# Substitutions in a minibinder against a PAS domain-containing protein

The target was a PAS domain-containing protein from Rhodospirillales.

Target sequence: MPVWTRIEQNKSPMVRMLHAWWMTHRGPSGIPDRRDLDPAALRAVLPNLFISDVEPAPFRIRYRLVGTKAVRTIGFDITGRYLDELLTGQPEVPWLDHYRTVYDSREPLLGSVVVPAKSGGTFAYEFGLFPLTQGGTAVAQIAAVEDYFDFDLTAAQLIAQPPGSRGTGSSGEDR

Starting binder: MTEEEKLVKFIQEEIENFAKSGAPPPAILAYYQFVKKQAKKEFPNLSDEIIEKYAKEEFNKFIEFLKSR

Folding the sequences together gives this model.
């Protein structure tokens, strides 16, 4: 799974948008503060945005904000759950190490994932991890964006909607 | 095996494939959409409603497993 620190290799508009926001909102500490993240400015990213708290000792990542459409469609609220509680199997790429790299470097980490299906298709996505302060100088949170291209999180709404729930409108959902 | 039993086995195998890939938890929802798309291709004689029903059931089992850890 390739990772990099420079945006030139990302094709995702959402990853590029969050990266541009990150680069232009760095505070005195060298990274942006969570309090400066304006949802209106990042509207296109919000459905695919995940924000986690960093607990440094022991190092743990706890989900705090999950994209509004994902929360409503999952039926499983990962808000408040730890990343290490949700990892399965013996993955070749340890996601917790990616988060630790971002915490230690205070720089974004970007990359792509490709999962060849047993059925012969390919599931692929791009991601970015972005460090943030929260009222201090330490990395307190990490913002993540994941762009699934054709398999966008908005399509997952079908999991949470029971049969017969057509056309109730978009009340409360992100525009 | 019935077509529905074949469908369930297909979904279970793709969930196992996802679990082994090391993808992060938020990707579960996107992978659910991917598996439904693949299932529609593999089982063209099953309705979208039936595919949705079994995909939701199998992915919910996987999610309950994650919650129990």
């Amino acid at each position: 799974m390739p990772v990099w620190t420079r945006i030139e290799q990302n094709k995702s508009p959402m990853v590029r948008m969050l990266h541009a926001w990150w680069m232009t909102h760095r505070g005195p500490s060298g990274i942006p503060d969570r309090r400066d993240l304006d949802p209106a400015a990042l509207r296109a990213v919000l459905p695919n945005l995940f924000i986690s708290d960093v607990e440094p000792a022991p190092f743990r990542i706890r989900y705090r904000l999950v994209g509004t459409k994902a929360v409503r469609t999952i039926g499983f609220d990962i808000t408040g759950r730890y990343l290490d509680e949700l990892l399965t199997g013996q993955p070749e790429v340890p996601w917790l190490d990616h988060y630790r790299t971002v915490y230690d470097s205070r720089e974004p980490l970007l990359g792509s994932v490709v999962v060849p299906a047993k059925s012969g298709g390919t599931f692929a996505y791009e991601f970015g991890l972005f460090p943030l302060t929260q009222g201090g100088t330490a990395v307190a949170q990490i913002a993540a964006v994941e762009d699934y291209f054709d398999f966008d999180l908005t399509a997952a709404q079908l999991i949470a909607q029971p049969p017969g729930s057509r056309g109730t409108g978009s009340s409360g959902e992100d525009r | 095996m019935t077509e529905e039993e074949k469908l369930v086995k297909f979904i279970q195998e793709e969930i196992e494939n996802f679990a082994k890939s090391g993808a992060p938890p938020p990707a579960i929802l996107a992978y659910y959409q991917f598996v439904k798309k693949q299932a529609k291709k593999e089982f063209p004689n099953l309705s979208d409603e039936i595919i949705e029903k079994y995909a939701k059931e199998e992915f919910n089992k996987f999610i309950e497993f994650l919650k129990s850890r």

All structures and outcomes here were computational predictions, not laboratory measurements.

## p.Ala30Gln/p.Gln33Val

With p.Ala30Gln/p.Gln33Val, predicted binding was much weaker than for the starting design. In the binder's second helix, Ala30 had rested against target Phe123, Tyr148 and Phe151, and Gln33 against Phe151 alone. The variant could not be placed with confidence. Glutamine at position 30 may have been too long and polar for these aromatic surroundings, although neither substitution was tested alone.

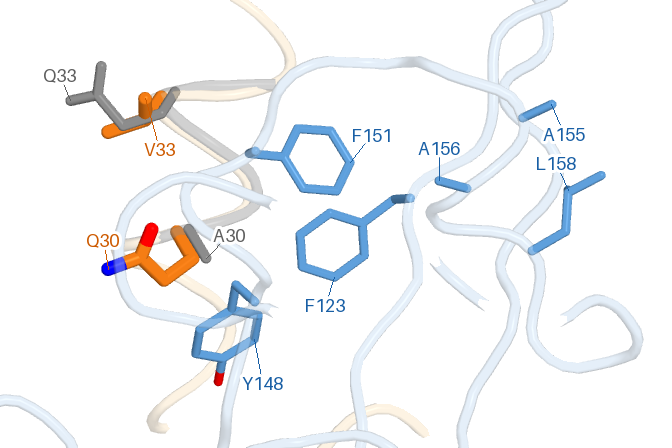
Binder p.Ala30Gln/p.Gln33Val near target Phe123, Tyr148 and Phe151, with old side chains gray, new ones orange and target residues blue. Throughout, dashed lines are the polar contacts of just the one model drawn; the text goes by what most predictions agree on, which may be fewer bonds.

## p.Gln38Phe/p.Glu52Asn

The variant p.Gln38Phe/p.Glu52Asn was predicted to bind worse than the starting design. Binder Gln38 had hydrogen-bonded to target Ser119, whereas phenylalanine lay against target Gly121. Binder position 52 made no consistent contact in either form. Packing against glycine was plausibly a poor exchange for the hydrogen bond.

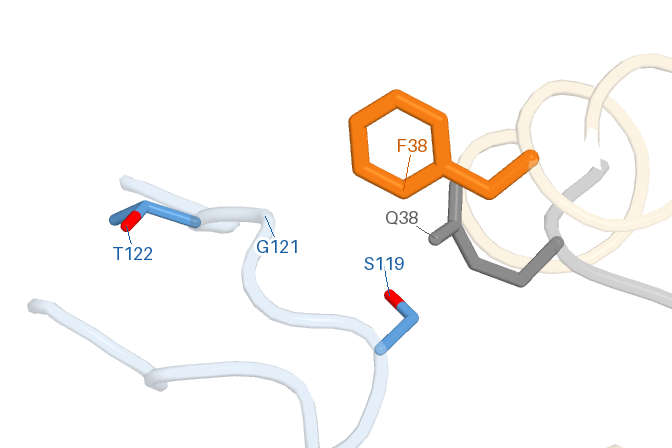
Binder p.Gln38Phe beside target Ser119, Gly121 and Thr122.

## p.Pro25Phe/p.Phe34Gln

The modelled interface deteriorated with p.Pro25Phe/p.Phe34Gln. In the binder's loop, Pro25 had touched target Leu86, and phenylalanine also reached Ile74, Phe76 and Ile78. Binder Phe34 had covered target Ala117, Thr122, Phe123 and Phe151; glutamine kept only the Phe123 packing and hydrogen-bonded to the Thr122 backbone. Losing one aromatic ring may have cost more than the other supplied, or the loop may have needed proline's rigidity.

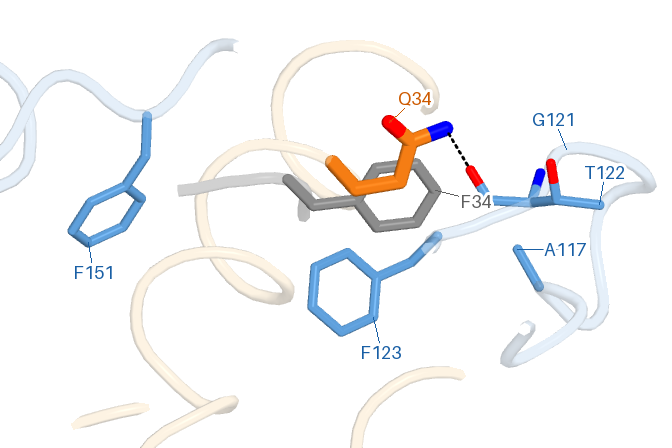
Binder p.Phe34Gln among target Ala117, Thr122, Phe123 and Phe151.

## p.Pro26Asp/p.Tyr32Lys

The pair p.Pro26Asp/p.Tyr32Lys was expected to reduce affinity greatly. Binder Pro26 had leaned on target Phe50, while binder Tyr32 had no steady partner. No reliable complex emerged for the variant. Aspartate may have both loosened the loop and brought a charge next to a hydrophobic surface.

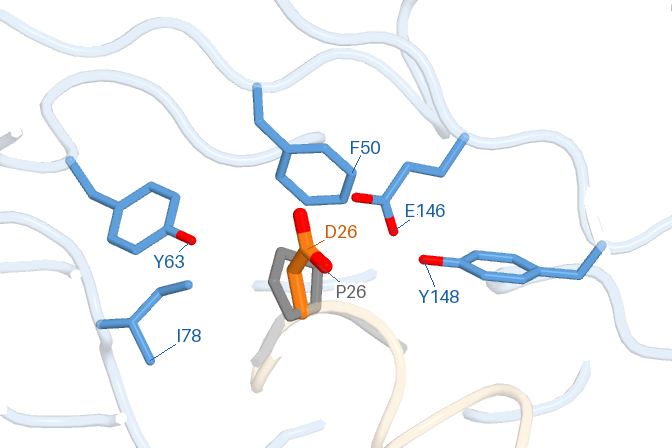
Binder p.Pro26Asp, superimposed on the earlier design's pose, near target Phe50, Tyr63 and Glu146.

## p.Glu52Phe/p.Leu66Gln

Predicted binding was reduced by p.Glu52Phe/p.Leu66Gln. In the binder's third helix, position 52 again made no lasting contact, and Gln66 met target Phe76 as leucine had. Elsewhere, binder Leu29 lost target Leu153. A polar amide may have suited the aromatic ring less well, but the contacts explained little of this result.

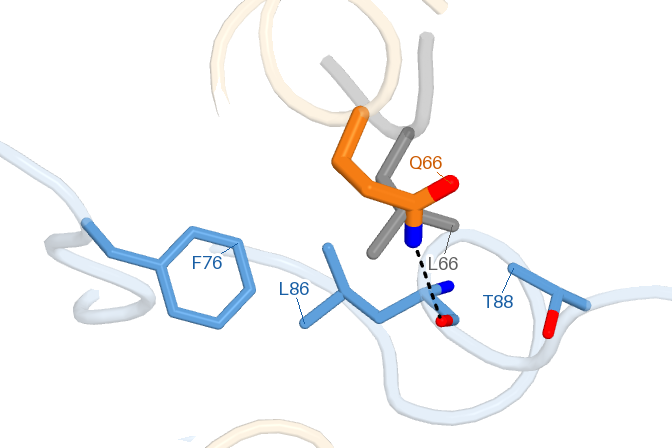
Binder p.Leu66Gln with target Phe76, Leu86 and Thr88.

## p.Phe10Thr/p.Ile63Val

After p.Phe10Thr/p.Ile63Val, predicted binding was essentially unchanged, and the starting design remained the current lead. Binder Thr10 lacked phenylalanine's contact with target Ser119, while binder Val63 still reached target Phe76. Contact with target Tyr125 passed from binder Ala27 to Ala23, and binder Lys67 gained a hydrogen bond to the target Gly75 backbone. The smaller side chains appeared tolerable, unless opposing effects cancelled.

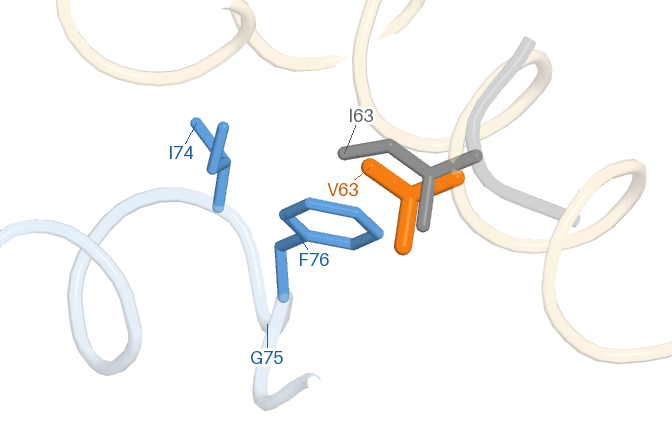
Binder p.Ile63Val next to target Ile74, Gly75 and Phe76.

## p.Ala27Pro/p.Ala30Val

Predicted binding was stronger with p.Ala27Pro/p.Ala30Val, and this variant became the current lead. Binder Pro27 retained alanine's packing against target Tyr125 and Tyr148 and added Phe123, although the backbone hydrogen bond to Tyr148 disappeared. Binder Val30 kept its aromatic neighbours and also reached target Thr73. Nearby, binder Pro24 gained target Leu83 and Leu87, while binder Pro25 and Pro26 lost target Leu86 and Phe50, respectively.

Modest nonpolar enlargement probably filled the aromatic patch more closely, which would also fit the earlier result with glutamine at position 30. The two substitutions' shares could not be separated.

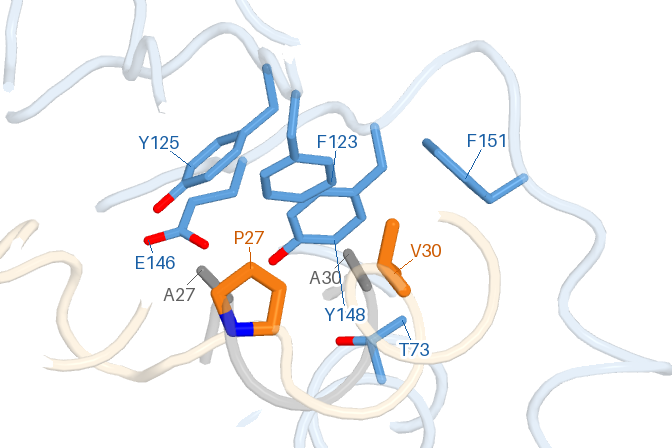
Binder p.Ala27Pro/p.Ala30Val with target Thr73, Phe123, Tyr125, Tyr148 and Phe151.

## p.Pro25Trp/p.Arg69Ser

The variant p.Pro25Trp/p.Arg69Ser was predicted to bind far worse than the current lead. There, binder Pro25 sat against target Phe50, Ile74 and Ile78. Tryptophan instead met target Ile74, Phe76 and Leu86, hydrogen-bonding to the Leu86 backbone. Binder Ser69 only grazed target Glu85, without Arg69's backbone hydrogen bond to target Arg81. Binder Pro24 also lost target Leu83 and Leu87, and binder Leu66 lost target Phe76, suggesting that the bulky indole disturbed the surrounding packing.

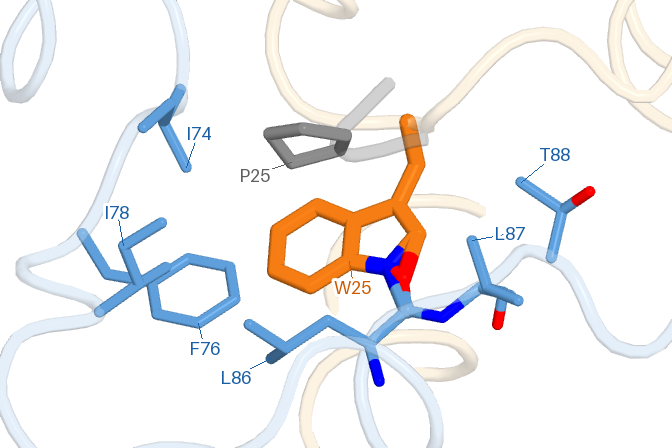
Binder p.Pro25Trp near target Ile74, Phe76 and Leu86, with the old binder superimposed on the new pose.

## p.Pro25Met/p.Arg69Thr

With p.Pro25Met/p.Arg69Thr, the modelled interface deteriorated sharply. Binder Met25 kept proline's partners and added target Tyr63 and Leu86, while position 69 exchanged its hydrogen bond to target Arg81 for one to the Glu85 backbone. Binder Pro24 again lost target Leu83 and Leu87, and binder Gln38 lost its bond to the target Gly120 backbone. Loop shape may have mattered more than extra contacts, though both this variant and the previous one also removed Arg69.

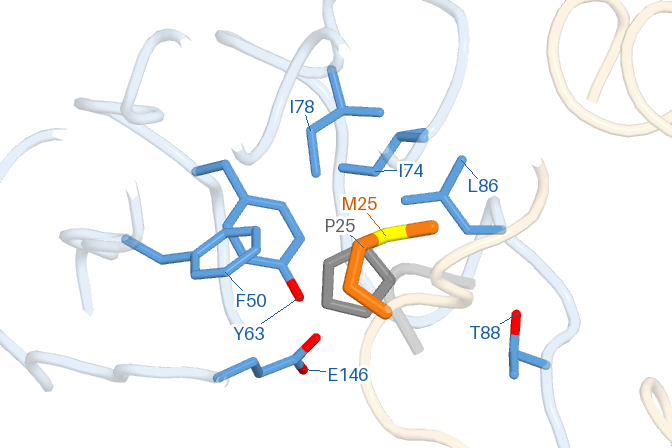
Binder p.Pro25Met among target Phe50, Tyr63, Ile74, Ile78 and Leu86.

## p.Phe59Tyr/p.Lys67Ile

Predicted binding was greatly reduced by p.Phe59Tyr/p.Lys67Ile. Binder Phe59 had only brushed target Ile159, and binder Lys67 had lain against target Phe76. The variant's placement was too uncertain to reveal a cause. Branched isoleucine may have been unable to follow the aromatic ring as lysine's flexible chain did, but the added hydroxyl at position 59 could also have contributed.

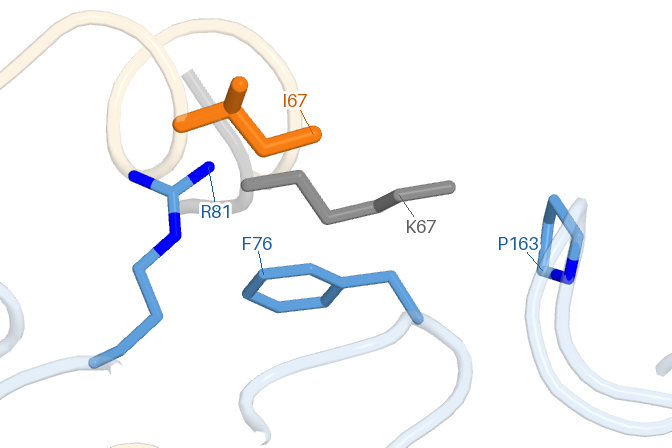
Binder p.Lys67Ile beside target Phe76, Arg81 and Pro163.

## p.Leu29Val/p.Arg69Lys

The substitutions p.Leu29Val/p.Arg69Lys were expected to reduce affinity. Binder Val29 preserved leucine's backbone hydrogen bond with target Thr73, but traded packing against target Gly75 and Ala156 for Arg72 and Ile74. Binder Lys69 bonded to the backbones of target Glu85 and Leu87, and the link to target Arg81 was lost. That loss, or valine's lower helix propensity, could have been responsible.

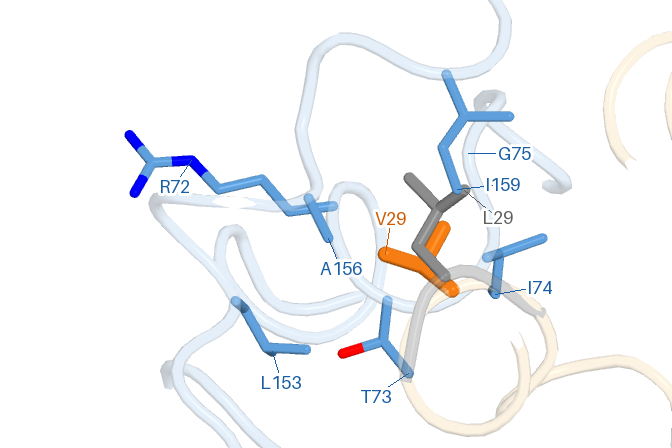
Binder p.Leu29Val with target Arg72, Thr73, Ile74, Gly75 and Ile159.

## p.Leu29Asn/p.Phe65Trp

The modelled interface improved with p.Leu29Asn/p.Phe65Trp, and both substitutions joined the current lead. Binder Asn29 kept its packing and backbone bond with target Thr73, gave up leucine's other packing, and hydrogen-bonded to the target Arg72 backbone. Binder Trp65 reached target Thr88, whereas phenylalanine had lacked a steady contact. Binder Pro24 and Val30 also gained target Leu86 and Leu153, respectively. A polar partner for the target's backbone and a longer-reaching ring were both plausible contributors.

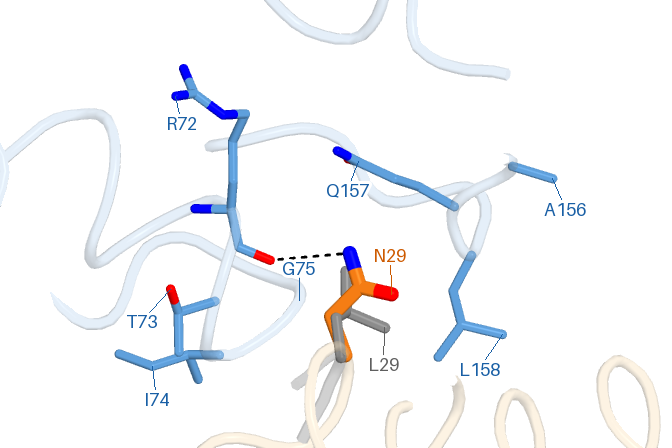
Binder p.Leu29Asn near target Arg72, Thr73, Gly75 and Ala156.

## p.Glu14Ile/p.Tyr32Phe

Predicted binding was weaker for p.Glu14Ile/p.Tyr32Phe. In the binder's first helix, Glu14 had hydrogen-bonded to the backbones of target Lys118 and Ser119 and to the serine side chain. Isoleucine, whose side chain cannot form such bonds, made no stable contact, and binder Asn17 also lost its bond to target Pro116. Binder position 32 shifted from target Leu158 to Ile159. The broken polar network was the likelier cause, apparently outweighing new hydrogen bonds to target Gln157 and Ile159.

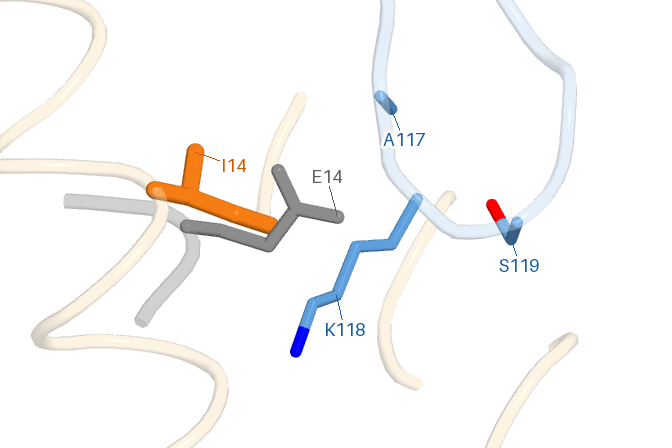
Binder p.Glu14Ile beside target Ala117, Lys118 and Ser119.

## p.Asn29Arg/p.Tyr32Arg

The variant p.Asn29Arg/p.Tyr32Arg was predicted to bind better and became the current lead. Binder Arg29 preserved the hydrogen bonds to target Arg72 and Thr73 and added packing against Gly75. Binder Arg32 lost tyrosine's contact with target Leu158 without finding a steady replacement, while binder Gln33 gained target Leu153. Arginine at position 29 may have combined asparagine's hydrogen bonding with some of leucine's packing, although an indirect benefit from Arg32 remained possible.

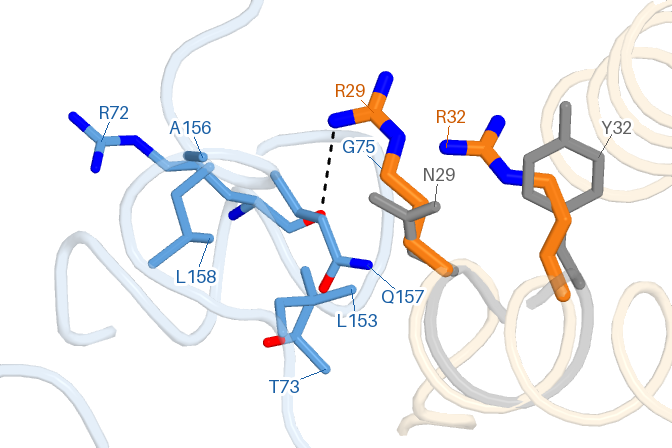
Binder p.Asn29Arg/p.Tyr32Arg with target Arg72, Thr73, Gly75, Leu153 and Leu158.

## p.Pro26Arg/p.Phe34Arg

Introducing p.Pro26Arg/p.Phe34Arg made predicted binding much weaker. Binder Pro26 had only skimmed target Ile74, Leu86 and Thr88, but binder Phe34 had nestled against target Ala117, Thr122, Phe123 and Phe151. The variant yielded no dependable binding orientation. A charge in that largely nonpolar site was probably costly, and removing proline may also have relaxed the loop.

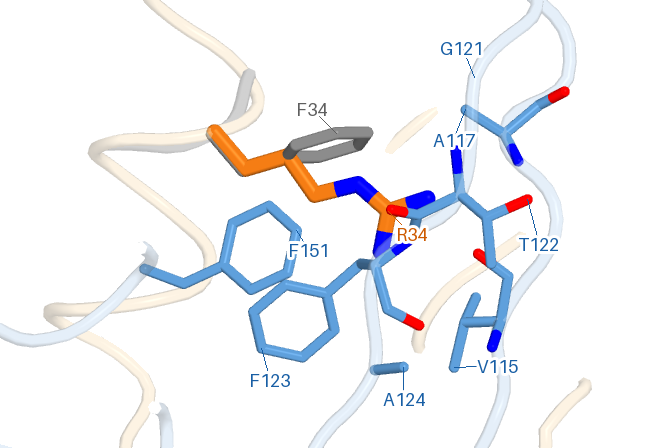
Binder p.Phe34Arg, superimposed on the earlier design's pose, among target Ala117, Thr122, Phe123 and Phe151.

## p.Asn17Asp/p.Trp65Phe

The pair p.Asn17Asp/p.Trp65Phe was expected to reduce affinity. Binder Asp17 formed a salt bridge with target Lys118 but lacked asparagine's hydrogen bond to the Pro116 backbone, whose carbonyl needs a donor. Binder Glu14 also lost its bonds to target Ser119, and binder Phe65 scarcely reached target Thr88. The new charge pair apparently did not make up for these losses.

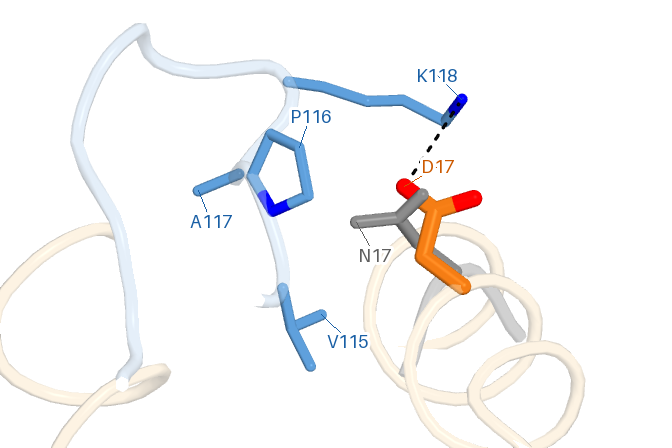
Binder p.Asn17Asp next to target Val115, Pro116 and Lys118.

## p.Glu14Ser/p.Asn17Tyr

The modelled interface deteriorated with p.Glu14Ser/p.Asn17Tyr. Binder Ser14 made only slight contact with target Lys118, probably being too short to reproduce glutamate's hydrogen bonds. Binder Tyr17 rested on target Pro116 instead of bonding to its backbone. Although binder Phe18 and Tyr31 gained target Val115, packing again seemed a poor replacement for hydrogen bonds along this edge.

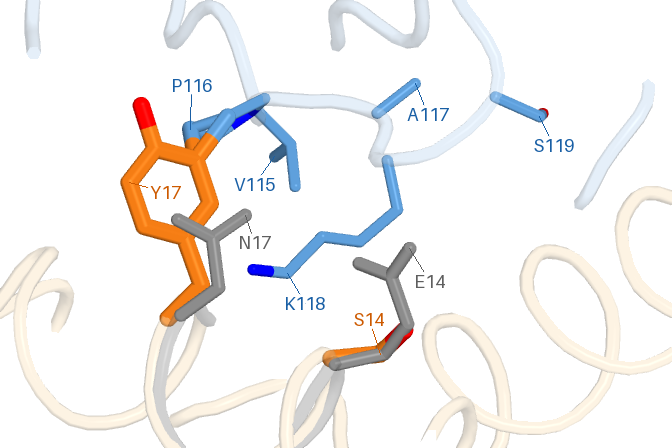
Binder p.Glu14Ser/p.Asn17Tyr along target Val115, Pro116, Lys118 and Ser119.

## p.Lys20Leu/p.Lys67Tyr

With p.Lys20Leu/p.Lys67Tyr, the binder was predicted to bind far worse. Binder Lys20 had only marginally contacted target Pro91, whereas binder Lys67 had packed against target Phe76 and bonded through its backbone to target Arg81. No trustworthy arrangement was obtained, leaving the cause uncertain. Both variants that replaced Lys67 fared poorly, which implicated that position without isolating it.

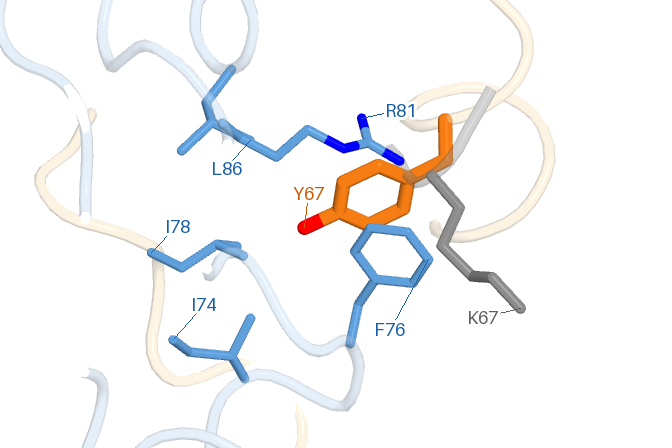
Binder p.Lys67Tyr near target Phe76, Ile78, Arg81 and Leu86.

## The resulting design

The best design overall was the lead established by p.Asn29Arg/p.Tyr32Arg. Relative to the start, it carried p.Ala27Pro/p.Leu29Arg/p.Ala30Val/p.Tyr32Arg/p.Phe65Trp. Its predicted binding was much stronger, and its interface was modelled with confidence.

Final binder: MTEEEKLVKFIQEEIENFAKSGAPPPPIRVYRQFVKKQAKKEFPNLSDEIIEKYAKEEFNKFIEWLKSR

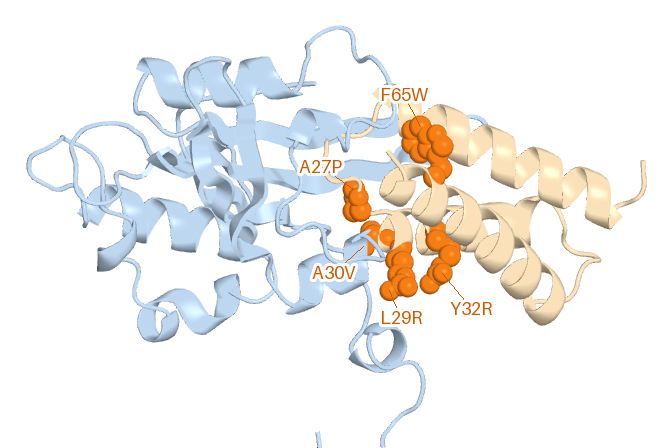
The whole final complex, with the target pale blue, the binder pale orange and side chains that differ from the start as orange spheres.

## What the predictions favored

At the centre, the predictions favored a proline-rich loop and compact nonpolar side chains. Binder Pro24 and Pro25 covered a hydrophobic surface including target Phe50, Ile74, Leu86 and Trp95. Binder Pro27, Val30 and the larger, aromatic Phe34 shared the patch formed by target Phe123, Tyr125, Tyr148 and Phe151.

Around this core, they favored hydrogen bonds, often to the target's backbone. Binder Glu14 supplied an acceptor, Asn17 a donor and Gln38 another amide for the target segment from Pro116 to Gly120. Binder position 29 suited a long donor beside target Arg72 and Thr73. Near the binder's end, the large ring of Trp65 met target Thr88, the aliphatic chains of binder Leu66 and Lys67 met target Phe76, and binder Arg69 bonded to target Arg81 and Leu87.

Because substitutions came in pairs, these preferences remained inferences. The predictions argued against replacing binder Pro25, Pro26, Lys67 or Arg69, putting polar side chains at positions 30, 34 or 66, and giving up the hydrogen bonds at positions 14, 17 and 38, even in return for new contacts.